Student: The target is effector-associated constant component EACC1, from Pseudonocardiaceae.

Target sequence: MDIAVSVNDPALQESLLDWLRGDPELRPAVRKRYAAPKPGELGTIADAIMISVGSGGALTVLASAVKAWVQRPRGKHVVVRVSRGDRVAEIDAERVGSEDIEAILDRVFREDESA

Starting nanobody: QVQLQESGGGLVQAGGSLRLSCAASGSLSDISLMGWYRQAPGKQRELLASISRGGFTIYADSVKDRFTISRDNAKNTVYLQINSLKPEDTAVYYCNSYIFRGIGSAPEYWGQGTQVTVSS

Folding the sequences together gives this model.
């Protein structure tokens, strides 16, 4: 399954990429995705981080890593967008507190079931 | 231990709007997320939106520009505002509660559903 993650600040998005690549279980699954540049722009900035995971254990590691990164104190307004297929969540780090970020991520990761 | 009651469905003309409501009762402190699904005849039930206790939202990308989820914590009620309705939005709309226990381990509770019918 492919999960896309982006951050509203390109430098913070690179920070998150480095954070995820620091985990040996996630590192081989993490790559950049680029949007096509608009005419007249030099589009070298990744529009998302892509994570390809095939197991529930890897999803647990990913959810924990994202939660830990989001909860770090920062001097900027940070919004993290996480998506899988049609599902999109936006996590506003300024409002993160007692919220269960892992529950939000689990809902995004969970496939719809027939029943 | 969670009961969910939907309301606000009905017949509406294309381009119209409805506001669906879902009142929750029972073991409310266990609920991590509440949300809305729909199921059209012959189709799989699909997630439309979810909202956490703190107001964080998940949307299906296909409806994000027309649907808005919100909650009133004092009333333990979640709303789905559905705008610019199209005949393909015709479905039974279900309220859902999500009790997170760990990644891949989250029991869910469902309401009985409310019918939304959009005429052209």
């Amino acid at each position: 399954m492919d999960i896309a993650v982006s951050v509203n600040d390109p430098a913070l998005q690179e920070s998150l990429l480095d954070w995820l690549r620091g985990d040996p279980e996630l590192r081989p699954a993490v790559r950049k995705r680029y949007a096509a540049p608009k005419p007249g722009e030099l589009g070298t900035i990744a529009d998302a981080i892509m994570i390809s995971v095939g197991s529930g254990g890897a999803l647990t590691v990913l959810a924990s890593a994202v939660k830990a990164w989001v909860q770090r104190p920062r001097g900027k307004h940070v919004v993290v967008r996480v998506s899988r297929g049609d599902r999109v969540a936006e996590i506003d780090a300024e409002r993160v507190g007692s919220e269960d970020i892992e529950a939000i991520l689990d809902r995004v990761f969970r496939e719809d079931e027939s029943a | 231990q969670v009961q969910l009651q939907e309301s606000g469905g009905g017949l509406v003309q294309a381009g119209g709007s409805l506001r669906l409501s879902c009142a929750a009762s029972g073991s409310l402190s266990d609920i991590s997320l509440m949300g809305w699904y729909r199921q059209a005849p012959g189709k799989q039930r699909e997630l439309l939106a979810s909202i956490s206790r703190g107001g964080f939202t998940i949307y299906a990308d296909s409806v994000k520009d027309r649907f808005t989820i919100s909650r009133d914590n004092a009333k333990n009620t979640v709303y789905l505002q559905i705008n610019s309705l199209k005949p393909e939005d015709t479905a039974v709309y279900y309220c859902n509660s999500y009790i997170f226990r760990g990644i891949g381990s989250a029991p869910e509770y469902w309401g009985q559903g409310t019918q939304v019918t959009v005429s052209s």

Tutor: Every structure here, and every verdict on a mutation, comes from computational prediction rather than measurement.

Student: Numbering each chain sequentially, what does the nanobody mutation Y59R do?

Tutor: It improves the modelled interface and is carried forward. Tyrosine or arginine, this CDR2 residue makes a backbone-to-backbone hydrogen bond with target Val88. Nearby, binder Asp61 no longer holds its charge close to target Asp86, although some packing on target Ala89 and Ile104 goes. Reduced repulsion may explain the gain.

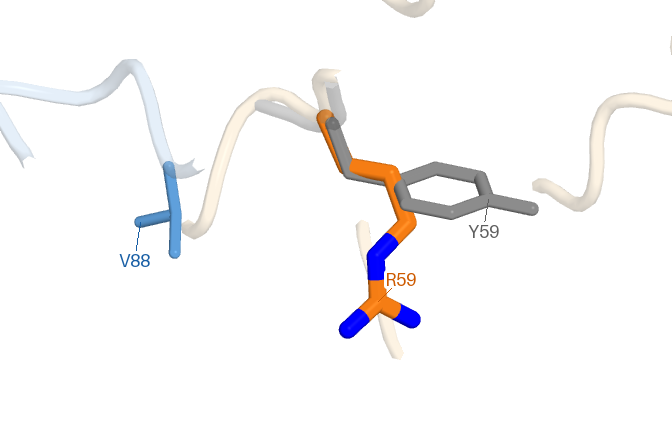
Y59R beside target Val88, with the old side chain gray, the new one orange and target residues blue. Only one of the repeated predictions is pictured each time, with dashes for its possible hydrogen bonds; some don't hold up in repeat predictions, and the text doesn't count them.

Student: What about I58Y in CDR2 with Y98W in CDR3?

Tutor: The modelled interface deteriorates sharply, and the nanobody cannot be placed reliably. Binder Ile58 normally rests against target Ile104, Arg107 and Val108, while binder Tyr98 hydrogen-bonds to target Asp106 and lies against Arg107 and Arg110. Larger rings may not fit, but either mutation could be responsible.

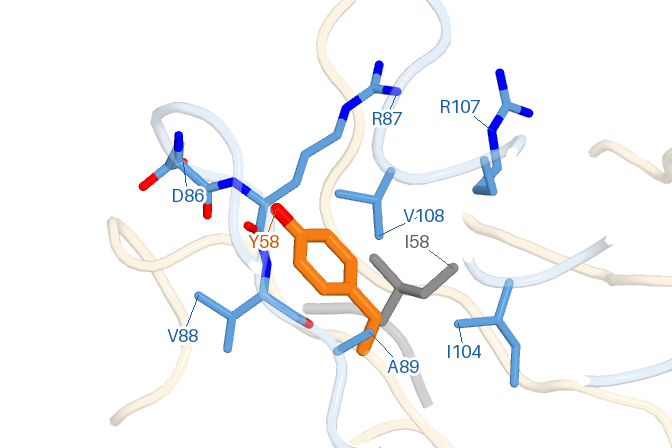
I58Y laid onto the earlier pose, among target Asp86 to Ala89, Ile104, Arg107 and Val108.

Student: How does S32N fare in CDR1?

Tutor: The modelled interface deteriorates. Asparagine settles against target Ala103, which serine only grazes, while binder Ser50 loses contact with target Arg107. That small exchange does not clearly explain the result.

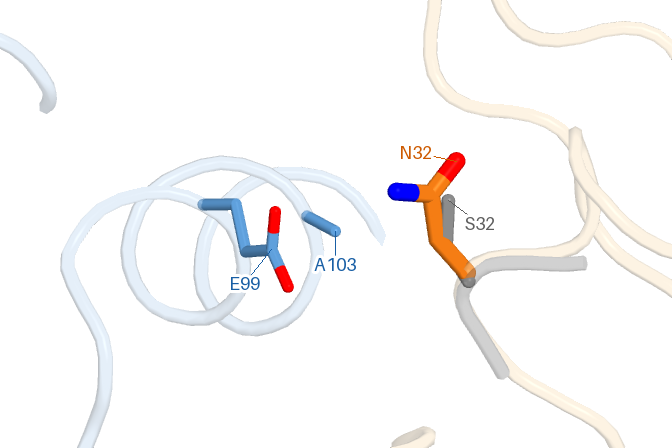
S32N near target Glu99 and Ala103.

Student: And G54N in CDR2?

Tutor: The modelled interface is essentially unchanged, so Gly54 stays. Asparagine hydrogen-bonds to target Asp100, which glycine hardly reaches. However, binder Ser52 gives up its own bond to that aspartate, and binder Leu33 leaves target Ala103. The new bond seems merely to replace an old one.

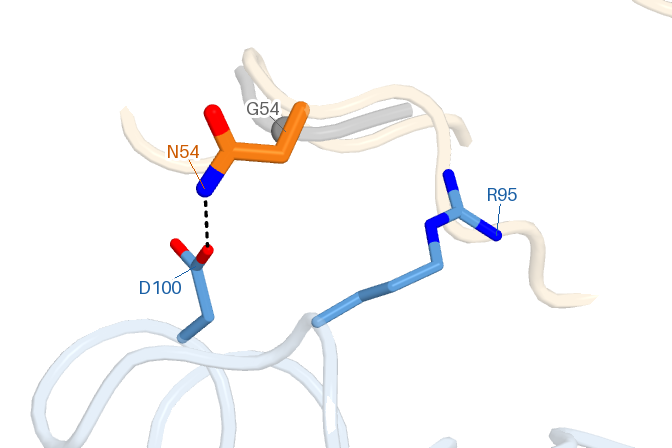
G54N near target Arg95 and Asp100.

Student: Suppose I58Y is paired with Y98Q.

Tutor: The modelled interface deteriorates badly, with no dependable pose. Glutamine can hydrogen-bond, but lacks the ring that binder Tyr98 lays against target Arg107 and Arg110. I58Y is a suspect, being shared with the earlier pair, yet both candidates also remove Tyr98.

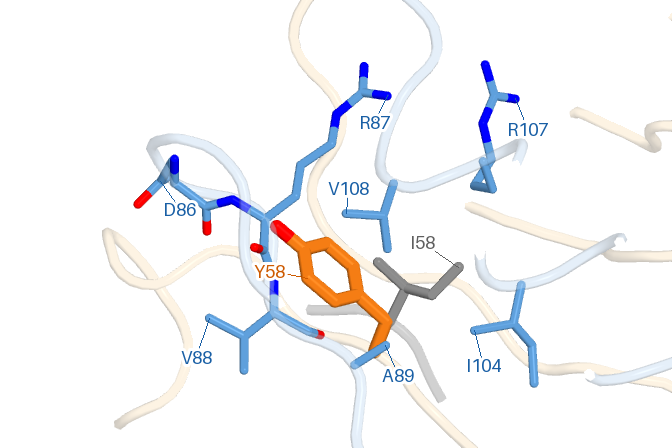
I58Y from this pair, overlaid on the earlier pose near target Val88, Ile104, Arg107 and Val108.

Student: What happens with I58K alone?

Tutor: The modelled interface deteriorates severely, and the nanobody's placement is uncertain. This time position 58 is isolated. Isoleucine offers a branched hydrocarbon to target Ile104 and Val108, whereas lysine would bring positive charge into that greasy patch beside target Arg107, probably a poor match.

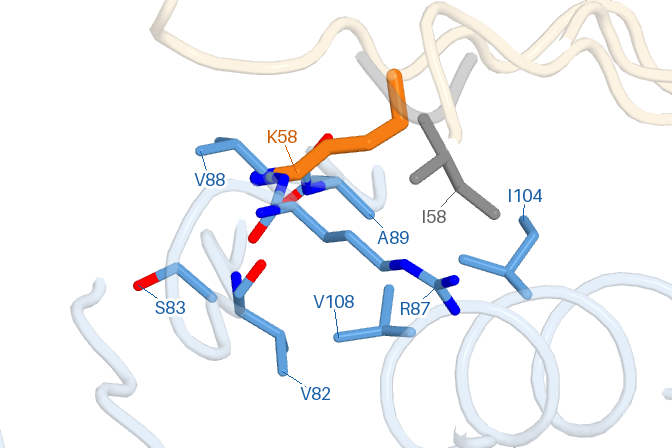
I58K laid onto the earlier pose, near target Arg87, Val88, Ala89, Ile104 and Val108.

Student: What does G104A do in CDR3?

Tutor: It leaves the modelled interface about level and is not kept. Glycine's backbone hydrogen bond to target Asp106 disappears, alanine finds no lasting contact, and binder Tyr98 loses packing against target Asp106 and Arg110. The contacts do not reveal why this costs so little.

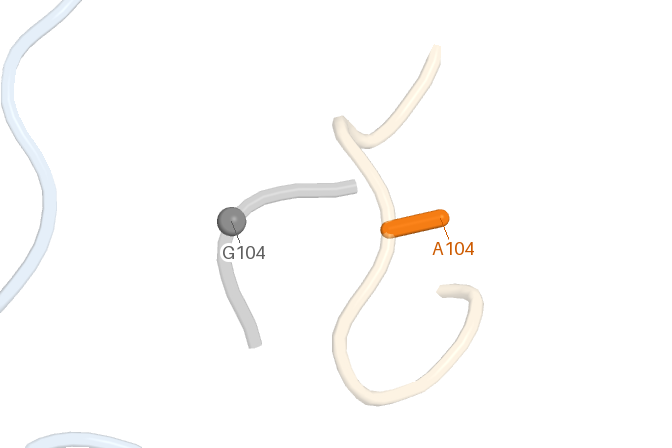
G104A, with the old binder laid onto the new pose and no target residue close enough to draw.

Student: How about S32T together with F100M?

Tutor: With this pair the modelled interface deteriorates. Threonine leans on target Ala103 more than serine does. In CDR3, phenylalanine covers target Glu102, Ala103 and Asp106, but methionine reaches only Asp106. Binder Ser50 also leaves target Arg107. Reduced coverage may matter, though the mutations' effects cannot be separated.

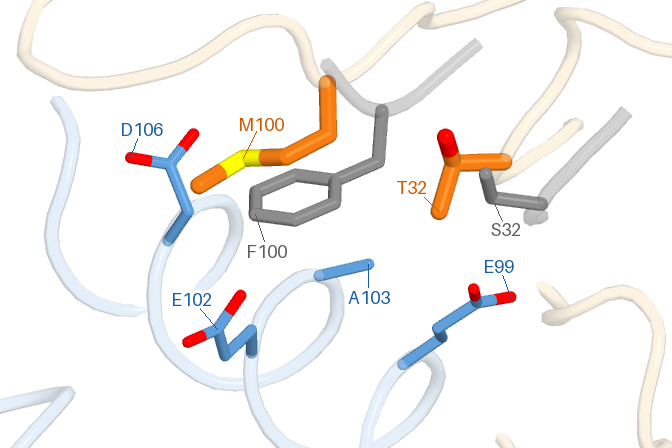
F100M and S32T near target Glu99, Glu102, Ala103 and Asp106.

Student: And I103V in CDR3?

Tutor: No real change in the modelled interface, so isoleucine remains. It touches target Leu59, Thr60, Ala63 and Asp106, while the shorter valine retains only Thr60. Binder Leu33 gains contact with target Ile104, perhaps compensating. Binder Ser50 loses target Arg107 here too, so that loss alone seems a weak explanation for earlier setbacks.

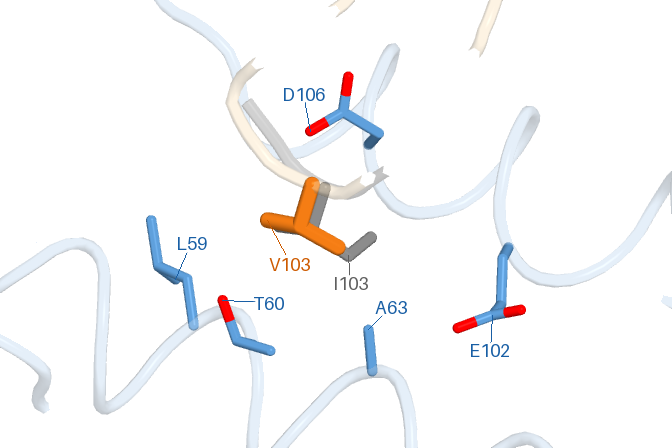
I103V among target Leu59, Thr60, Ala63, Glu102 and Asp106.

Student: What comes of L33V with Y98R?

Tutor: A steep deterioration of the modelled interface, leaving no trustworthy pose. Valine shortens the CDR1 side chain that meets target Ala103 and Arg107. Arginine replaces Tyr98's ring with a positive charge near target Arg107 and Arg110. Lost packing and repulsion are both plausible, but neither is isolated.

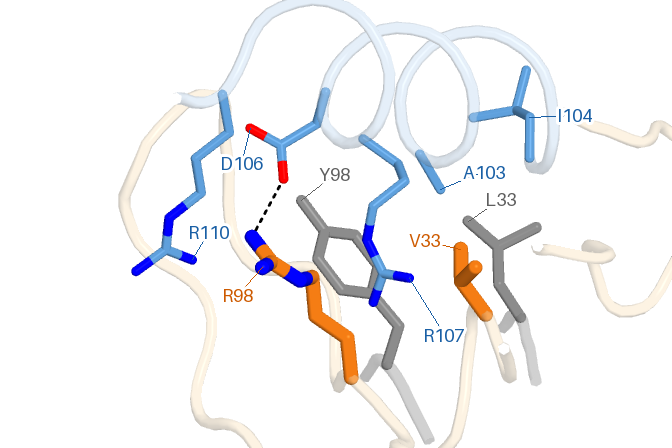
Y98R and L33V with target Ala103, Ile104, Asp106, Arg107 and Arg110.

Student: And L33E by itself?

Tutor: The modelled interface deteriorates greatly. One might expect glutamate to pair with target Arg107, but the nanobody adopts a different pose, with its Glu33 against target Trp19 and salt-bridged to Arg72 and Arg74. The original site apparently prefers leucine's nonpolar surface against target Ala103 and Arg107.

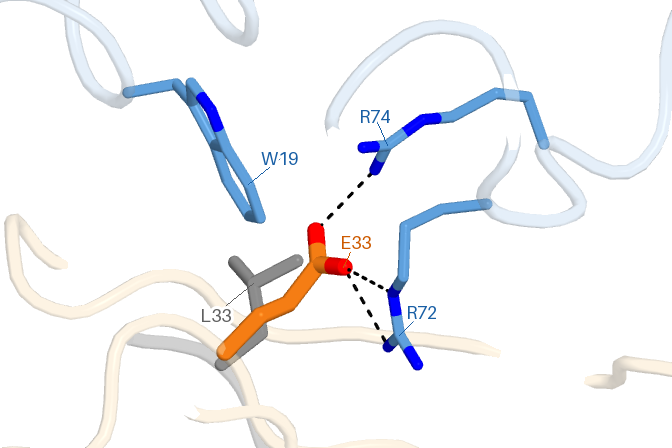
L33E near target Trp19, Arg72 and Arg74, with the old binder laid onto the new pose.

Student: How does N96Y in CDR3 turn out?

Tutor: The modelled interface deteriorates. Asparagine only brushes target Arg107, whereas tyrosine lies against it and hydrogen-bonds to it, as binder Ser50 loses that contact. The local gains look attractive, so the contacts leave this outcome unexplained.

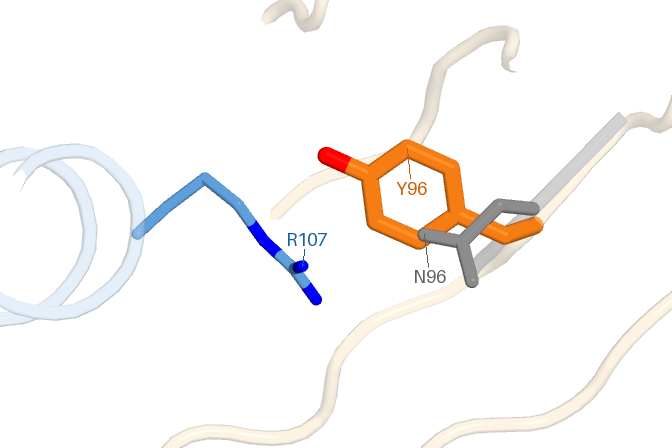
N96Y beside target Arg107.

Student: What about E108D, further along CDR3?

Tutor: The modelled interface holds steady, and Glu108 is retained. The shorter acid preserves the salt bridges to target Arg107 and Arg110, though it sits near the like-charged target Glu113. Binder Tyr98 gains target Ala103, while binder Ser50 loses Arg107. Charge may matter more than reach here.

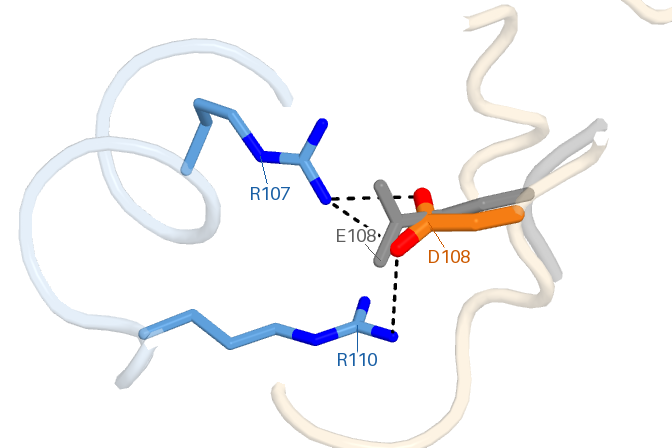
E108D beside target Arg107 and Arg110.

Student: Suppose L33M is combined with I103V.

Tutor: That candidate's modelled interface deteriorates. Methionine keeps leucine's contacts and adds target Ile104, while valine again touches only target Thr60. Since I103V alone is neutral, the flexible methionine, or its combination with valine, is the likely cause, despite the added contact.

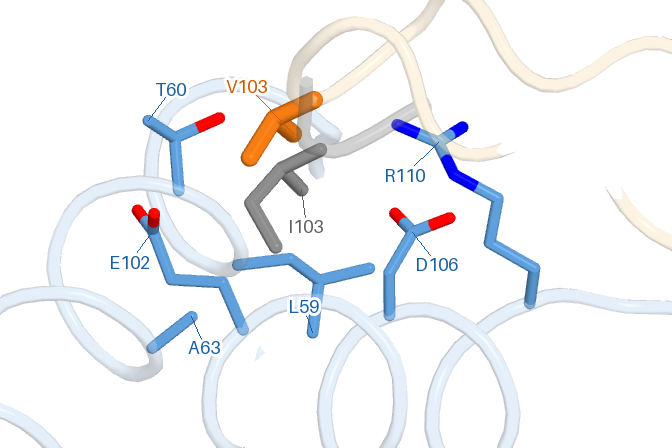
I103V near target Leu59, Thr60, Ala63, Asp106 and Arg110.

Student: What does F100K do?

Tutor: The modelled interface comes out much the same, so Phe100 stays. Lysine still spans target Glu102, Ala103 and Asp106, unlike the earlier methionine, and adds a salt bridge to Asp106. Losses elsewhere may offset that, including binder Tyr98's packing on target Arg110 and binder Ile103's on target Ala63.

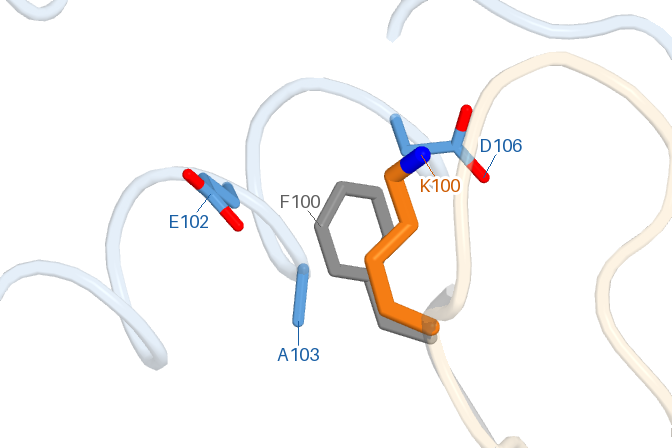
F100K beside target Glu102, Ala103 and Asp106.

Student: How about S32N with A106G?

Tutor: Together they improve the modelled interface, and both join the best design so far. Asparagine again meets target Ala103, while the CDR3 glycine gives up alanine's backbone hydrogen bond to target Arg110. Binder Leu47 gains contact with target Arg107 and a backbone hydrogen bond to Asp112, and binder Ile103 reaches target Phe109. S32N alone is harmful, so A106G makes the difference in this setting, perhaps by letting the loop resettle.

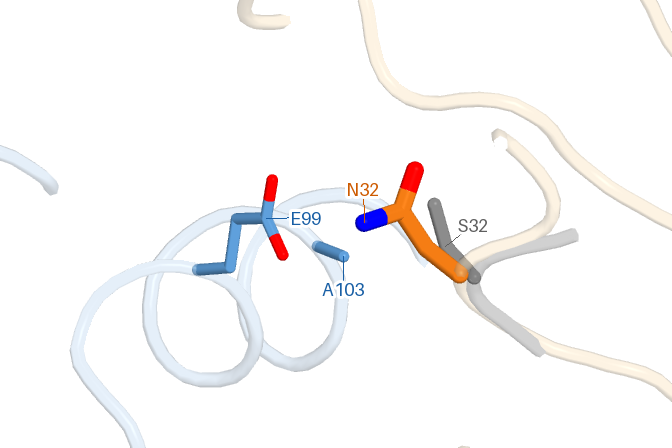
S32N, from the pair with A106G, near target Glu99 and Ala103.

Student: And R59Y with S105D?

Tutor: The modelled interface deteriorates heavily. Tyrosine keeps the backbone bond to target Val88, but binder Asp61 is again close to target Asp86. In CDR3, aspartate loses serine's backbone hydrogen bond to target Arg110 and scarcely meets it. Renewed repulsion fits the first candidate's result, though S105D may contribute too.

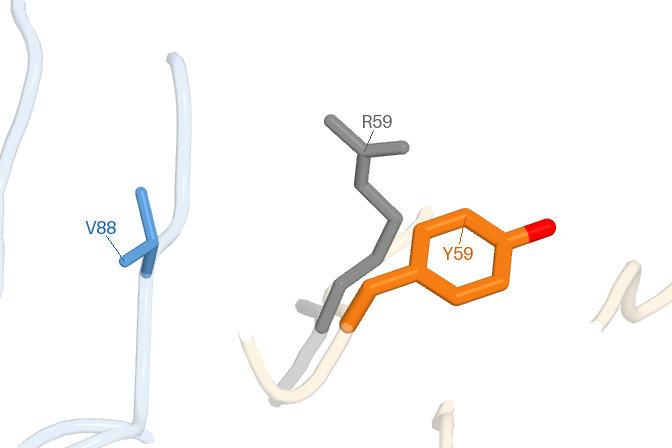
R59Y beside target Val88.

Student: What happens with I58L plus I103V?

Tutor: Here the modelled interface deteriorates. Leucine keeps isoleucine's contacts and extends to target Arg87, Val88 and Ala89, while valine retains only target Thr60. Backbone hydrogen bonds from binder Leu47 to target Asp112 and binder Ser105 to target Arg110 vanish. Leucine's different branching may be responsible, but I103V's neutral result comes from an earlier design, before isoleucine reaches target Phe109.

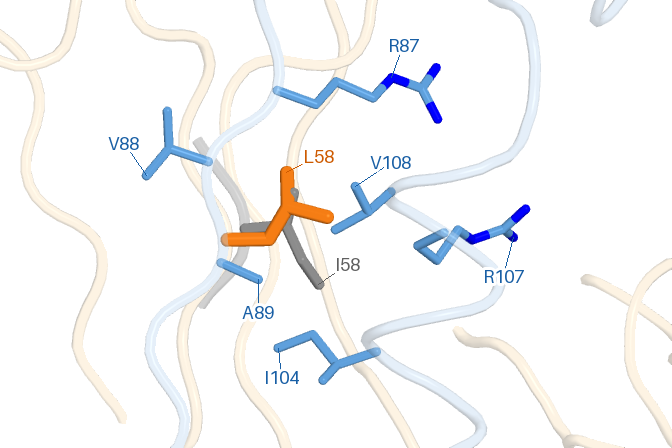
I58L among target Arg87, Val88, Ala89, Ile104, Arg107 and Val108.

Student: How does F56T fare in CDR2?

Tutor: The modelled interface improves, and threonine is kept. Phenylalanine lies across target Asp92, Arg95, Val96 and Ile104; threonine sits against target Ile91 and Ile104. Binder Asn32 now hydrogen-bonds to target Asp100 and the Glu99 backbone, and binder Leu33 reaches target Ile104, although binder Ser52 and Ser105 lose hydrogen bonds. The smaller side chain may let CDR1 settle closer.

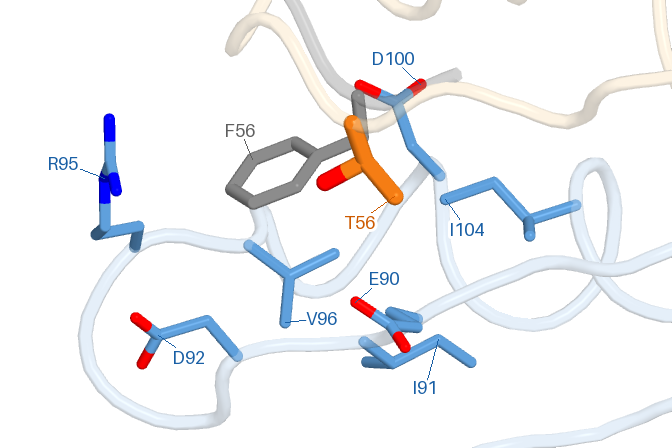
F56T near target Ile91, Asp92, Arg95, Val96, Asp100 and Ile104.

Student: Which design is best overall?

Tutor: The one carrying S32N, F56T, Y59R and A106G. Its modelled interface is confidently predicted and greatly improved over the start.

Final sequence: QVQLQESGGGLVQAGGSLRLSCAASGSLSDINLMGWYRQAPGKQRELLASISRGGTTIRADSVKDRFTISRDNAKNTVYLQINSLKPEDTAVYYCNSYIFRGIGSGPEYWGQGTQVTVSS

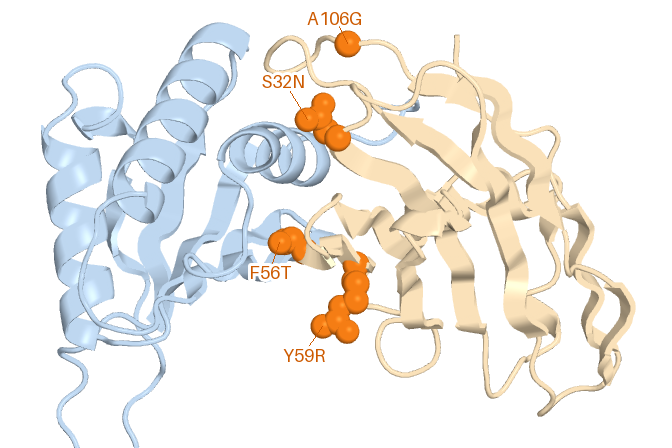
The final complex, with the target pale blue, the binder pale orange and side chains that differ from the start as orange spheres.

Student: So what does this target want from a binder?

Tutor: The predictions favor nonpolar packing on the target helix around Ala103, Ile104, Arg107 and Val108, supplied by binder Leu33 and Ile58, with compact threonine at 56. Binder Tyr98 adds a ring and hydrogen bonds to target Asp106 and Arg110. Every candidate replacing it fares far worse, though none changes it alone.

Around that core, they favor an acid at binder 108 facing the target's arginines, phenylalanine or lysine at 100, and Asn32 when accompanied by Gly106. Binder Ile103 reaches a neighboring helix, though valine alone is tolerated. Binder Arg59 pairs its backbone with target Val88, while framework Asp61 and Ser62 hold target Asp86.

They disfavor glutamate at binder 33, lysine at 58 and tyrosine at 96, and even conservative swaps at 33 and 58 look risky. Avoid judging a mutation by its own new contacts, since the predicted gains here all come with changes elsewhere in the interface.